Scientist: A phenylalanine sits on a strand within the binding site of our target, a YgiT-type zinc finger domain protein from Euryarchaeota.

The target sequence is MKCVICKHGELIPGVTSLLFEKNNSTVVIKSVPVHVCDNCGESYVPDETAEKIMALVESVEKQGIIIDVRNFSSEVPAVCS

The starting nanobody is EVQLVESGGGLVQAGGSLRLSCVASGIIVRGGAQAWYRQPPGNERDWVATISRRGTKYADSVKGRFTVSRDNAKNTLYLQMNSLEPEDTATYYCWDDIFKIWGQGTLVTVSS

Numbering runs sequentially along each chain. How do they meet?

Colleague: That phenylalanine, F20, touches binder residues I27 and V29 in CDR1 and F99 in CDR3. CDR1 also pairs backbones with target L19 and E21, while CDR2 reaches target E42. All structures and binding changes here are computed, and none is confirmed by measurement.

Scientist: Would R30Y with R53Y strengthen the binder's grip?

Colleague: No, predicted binding stays roughly where it was. Tyrosine 30 keeps the backbone hydrogen bond to target L19 but gives up the salt bridge to E21. Position 53, in CDR2, only grazes the target either way.

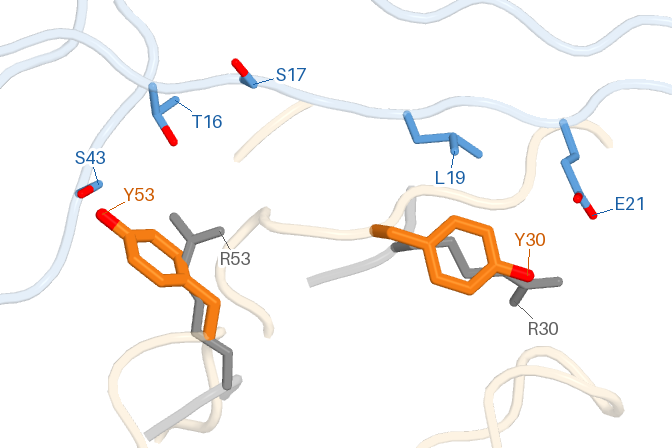
R30Y and R53Y near target T16, L19, E21 and S43, with old side chains gray, new ones orange and target residues blue. These views use one predicted model apiece and draw its polar contacts as dashes; the discussion ignores those that don't recur across predictions.

Scientist: If we make K100Y, do we lose affinity?

Colleague: No, predicted affinity is kept. This CDR3 lysine only brushes target Y44, V45 and D47, so there may be little to lose. The tyrosine's placement is uncertain.

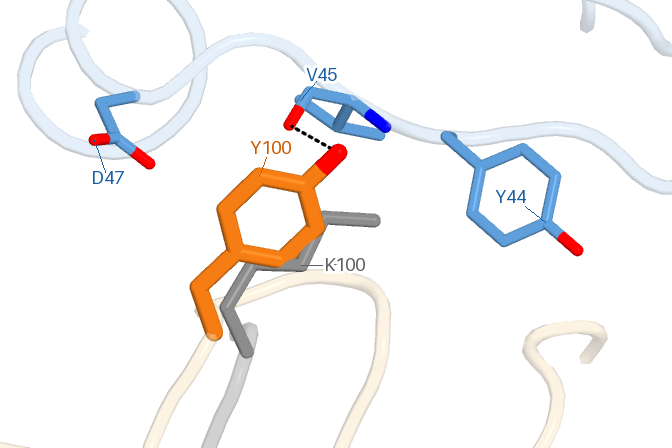
K100Y beside target Y44, V45 and D47.

Scientist: Is R30V with D97E an improvement?

Colleague: No, modelled binding is neither better nor worse. Binder position 97 still rests against target Y44. Valine 30 loses the salt bridge but keeps the backbone bond to target L19, again suggesting that charge is dispensable here.

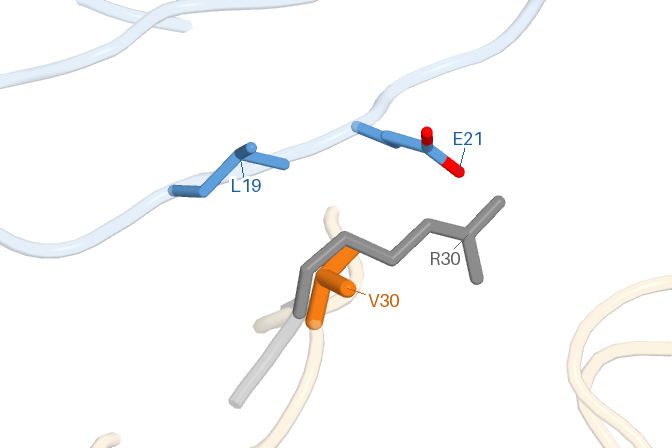
R30V beside target L19 and E21.

Scientist: Is the I28N, T50E variant a stronger binder?

Colleague: No, it's predicted to be weaker. Binder I28 pairs its backbone with target E21, and T50 in CDR2 skims target I5. Neither replacement can be placed reliably, so the cause is unclear.

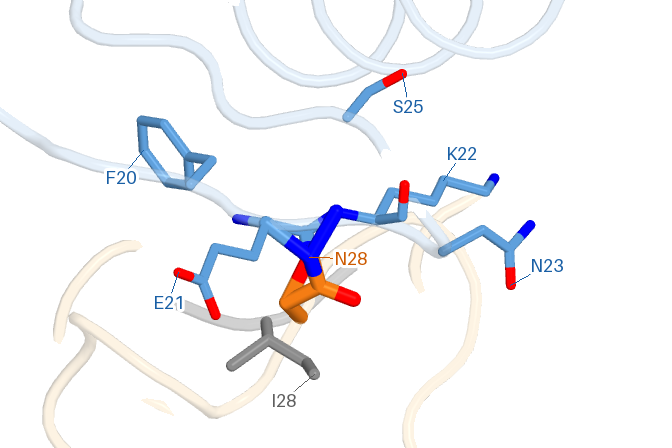
I28N near target F20, E21 and K22.

Scientist: Does the R54M variant lose affinity?

Colleague: No, computed affinity is preserved. This CDR2 arginine bonds to the backbone of target C40 and forms a salt bridge with E42. Methionine makes no lasting contact, so those interactions apparently add little.

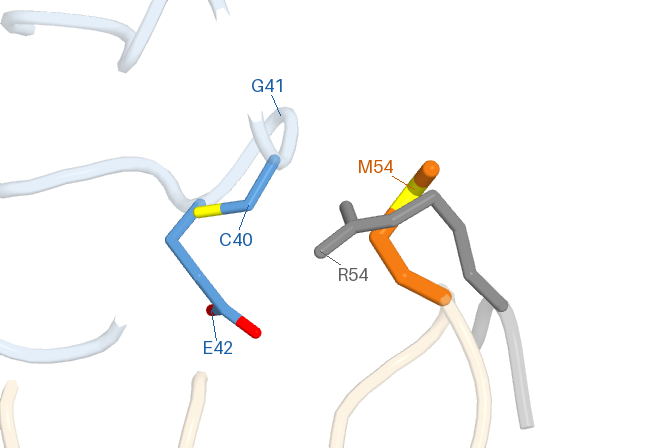
R54M beside target C40, G41 and E42.

Scientist: Would A33R strengthen the grip?

Colleague: Yes, it strengthens predicted binding and gives us a new working design. The CDR1 alanine hardly reaches target E42. Arginine forms a salt bridge with it, hydrogen-bonds to the target's S43 backbone and lies against Y44, so both length and charge probably help.

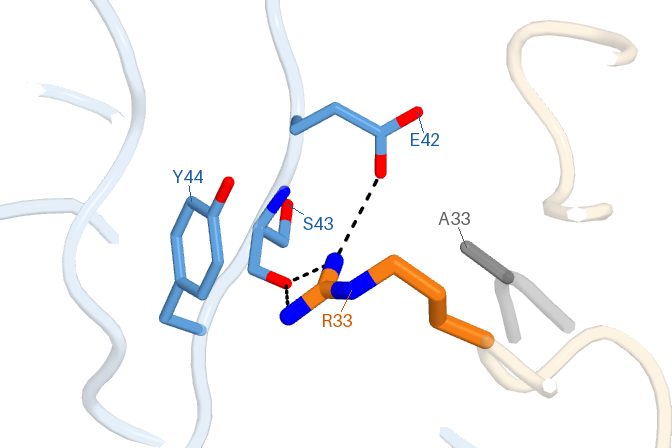
A33R beside target E42, S43 and Y44.

Scientist: If we make R53Y and D97S, do we lose affinity?

Colleague: Yes, predicted affinity falls. Binder R53 only skims target T16, S17 and L18, and binder D97 skims target Y44. With neither new side chain reliably placed, the contacts don't explain the loss.

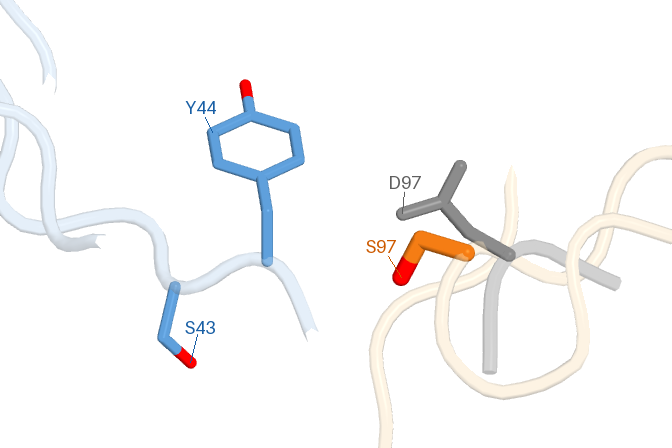
D97S near target S43 and Y44.

Scientist: Does S52K with K100N improve binding?

Colleague: No, the prediction is a regression. In CDR2, lysine 52 turns a hydrogen bond with target E42 into a salt bridge, while position 100 loses its bond to the target's V45 backbone. Either replacement could be responsible.

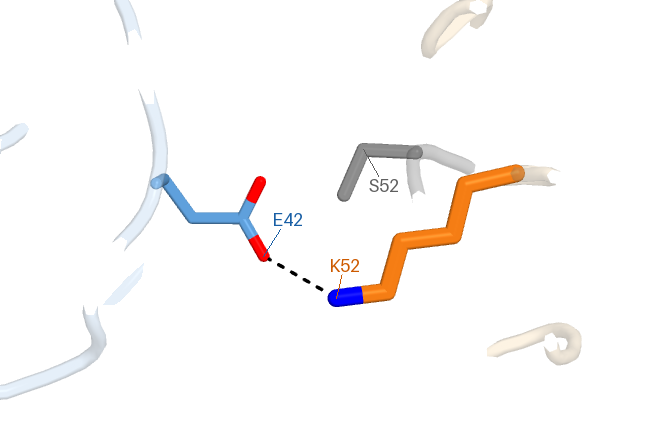
S52K beside target E42.

Scientist: Is the R33M, I98L variant stronger?

Colleague: No, it's a weaker binder in the model. Methionine 33 touches target I5 and Y44 but loses arginine's polar links to E42 and S43. Leucine 98, in CDR3, keeps target F20 and V45 and adds A50. Given the A33R result, losing arginine is the likelier cause.

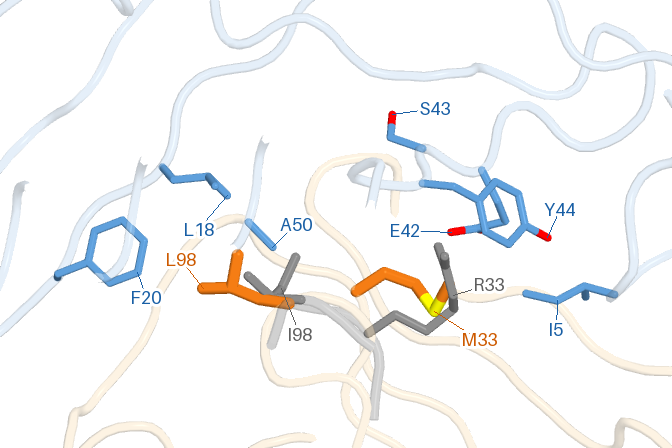
I98L and R33M among target I5, F20, E42, S43, Y44 and A50.

Scientist: Does the I28F, D97N variant lose affinity?

Colleague: Yes, a loss is predicted. The originals supply a backbone bond to target E21 and a light touch on Y44. Where the replacements settle is uncertain, leaving the result unexplained.

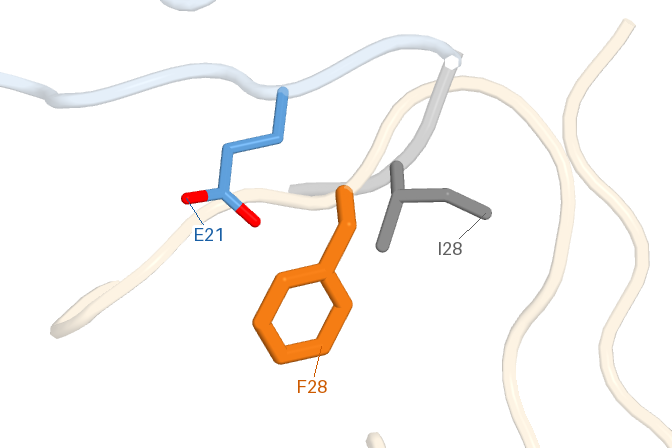
I28F beside target E21.

Scientist: Would G31N with I98F tighten the grip?

Colleague: Yes, modelled binding strengthens, and both join the working design. Where glycine has no stable contact, asparagine 31 hydrogen-bonds to the backbone of target S17 and L19 and touches L18. Phenylalanine 98 keeps target F20 and V45 and adds L18, A50 and I53, apparently filling more of the hydrophobic surface between strand and helix. Their contributions can't be separated.

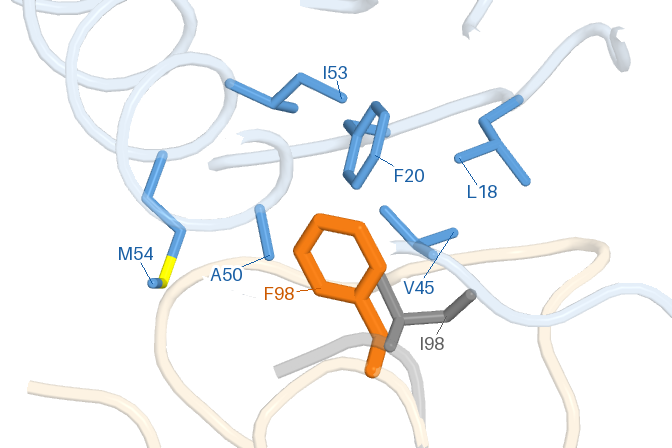
I98F among target L18, F20, V45, A50 and I53.

Scientist: If we make I28D and R30M, do we lose affinity?

Colleague: Yes, predicted affinity falls sharply. Both original residues pair backbones with the target strand, and neither replacement has a dependable placement. Since position 30 tolerates other changes, I suspect the aspartate, perhaps repelled by target E21.

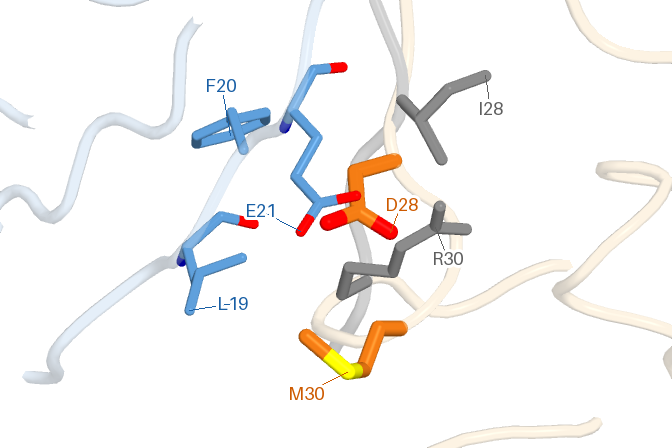
I28D and R30M beside target L19, F20 and E21.

Scientist: Does N31I with K57V represent an improvement?

Colleague: No, a computed regression. Isoleucine's side chain cannot make asparagine's hydrogen bonds to target S17 and L19, and binder R53 also loses its bond to target S17. CDR2 position 57 touches target I5 either way, so the missing bonds are the likelier explanation.

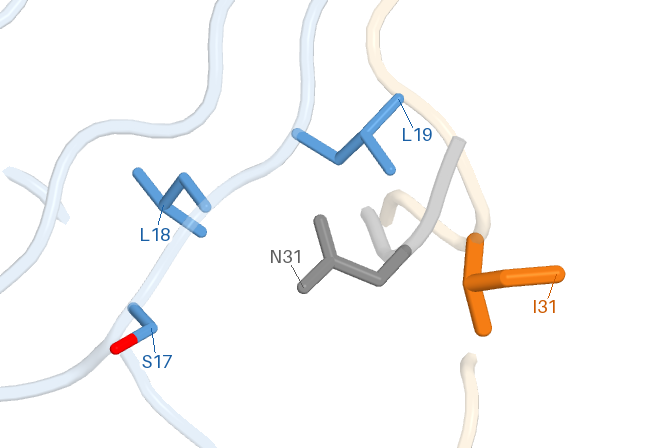
N31I beside target S17, L18 and L19.

Scientist: Is the I27R, R53L variant a stronger binder?

Colleague: No, it's predicted to be far weaker. Arginine 27 gains a salt bridge to target E61, but loses V57 and E58 and brings positive charge near the target's K22. Leucine 53 forfeits hydrogen bonds to target T16 and S17. Both may hurt.

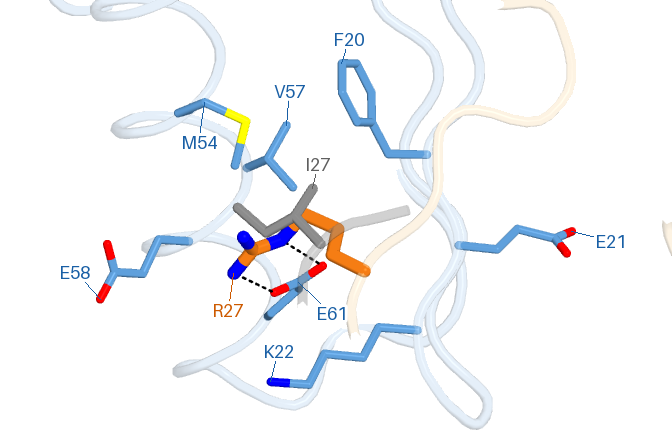
I27R among target F20, K22, V57, E58 and E61.

Scientist: Does the R30K, G32F variant lose affinity?

Colleague: No, it makes a large predicted gain and becomes the working design. Lysine 30 preserves arginine's contacts with target L19 and E21. Glycine 32 has no consistent partner, whereas phenylalanine nestles against target L18, S43 and V45. That added packing plausibly helps, though neither replacement appears alone.

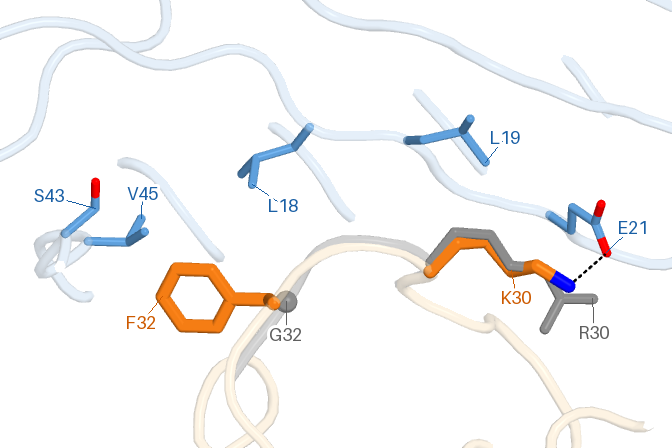
R30K and G32F among target L18, L19, E21, S43 and V45.

Scientist: Would V29A with R53S strengthen the grip?

Colleague: No, the modelled grip weakens greatly. Alanine 29 still meets target F20 but offers less nonpolar surface, and serine 53 loses the bonds to target T16 and S17. Either loss could matter.

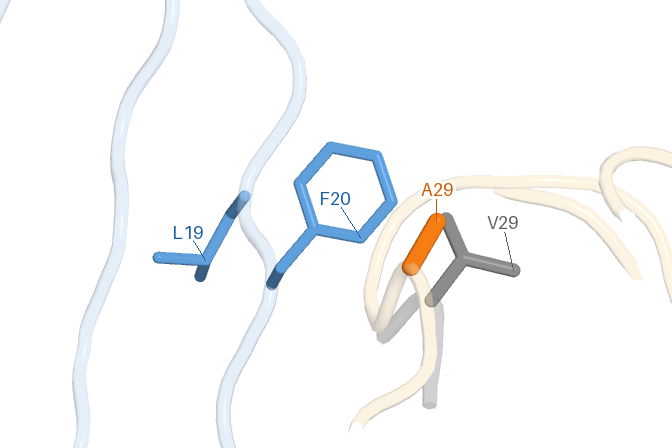
V29A beside target L19 and F20.

Scientist: If we make R54M and F99Y, do we lose affinity?

Colleague: Yes, computed affinity falls. Binder position 54 still touches target G41 and E42, while tyrosine 99 keeps the target's M54 but loses F20. Since R54M alone is neutral in the starting design, I suspect the added hydroxyl suits this hydrophobic patch poorly.

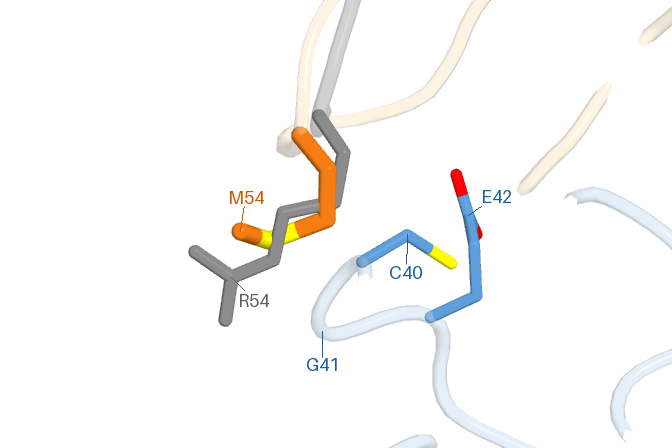
R54M near target C40, G41 and E42.

Scientist: Is I27Y with N31K an improvement?

Colleague: No, a large regression is predicted. Tyrosine 27 gains a hydrogen bond to target E61 and contact with M54, but leaves F20 and E58. Lysine 31 loses the bonds to target S17 and L19, and binder F32, R33 and F98 each shed some packing, suggesting wider disruption.

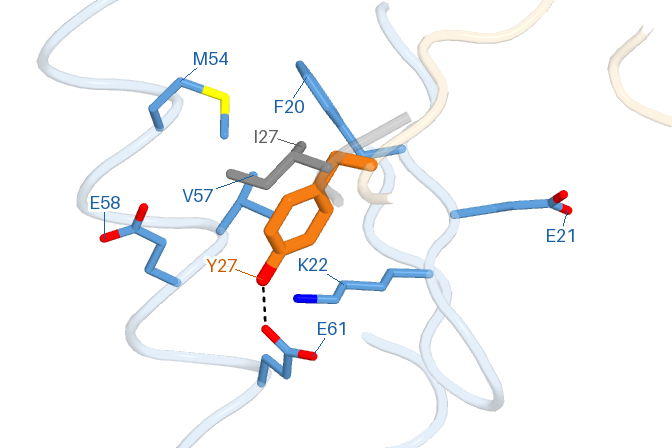
I27Y among target F20, K22, M54, E58 and E61.

Scientist: Which design comes out best overall?

Colleague: The one carrying R30K, G31N, G32F, A33R and I98F. It is predicted to bind far better than the start, and its interface is modelled with confidence.

Its sequence is EVQLVESGGGLVQAGGSLRLSCVASGIIVKNFRQAWYRQPPGNERDWVATISRRGTKYADSVKGRFTVSRDNAKNTLYLQMNSLEPEDTATYYCWDDFFKIWGQGTLVTVSS

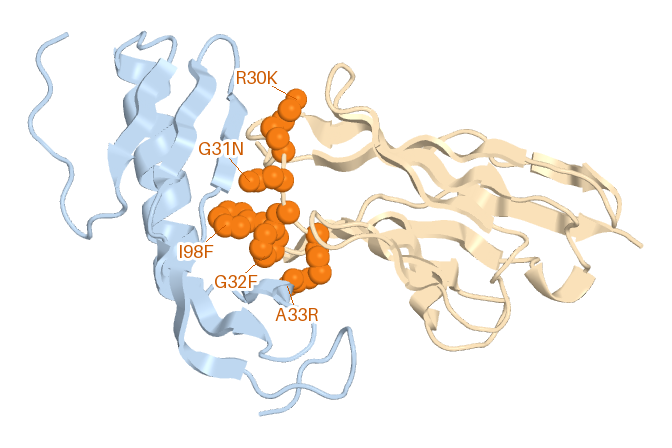
The final complex, with the target pale blue, the binder pale orange and side chains that differ from the start as orange spheres.

Scientist: So what does this target want from a binder?

Colleague: The predictions favor backbone pairing from binder positions 28 and 30 to target E21 and L19, surrounded by nonpolar side chains. Binder I27, V29, F32, F98 and F99 cover the target's L18, F20, V45 and neighboring helix. They also favor polar groups with the reach to meet a partner: asparagine 31 for the target's strand backbone, arginine 33 for target E42 and S43, and arginine 53 for target T16 and S17. Binder positions 30 and 54 look more forgiving.

Most of the evidence comes from paired replacements, but it argues against replacing binder I28, shrinking V29, putting arginine or tyrosine at 27, adding a hydroxyl at 99, or removing the hydrogen bonds made by positions 31, 33 and 53.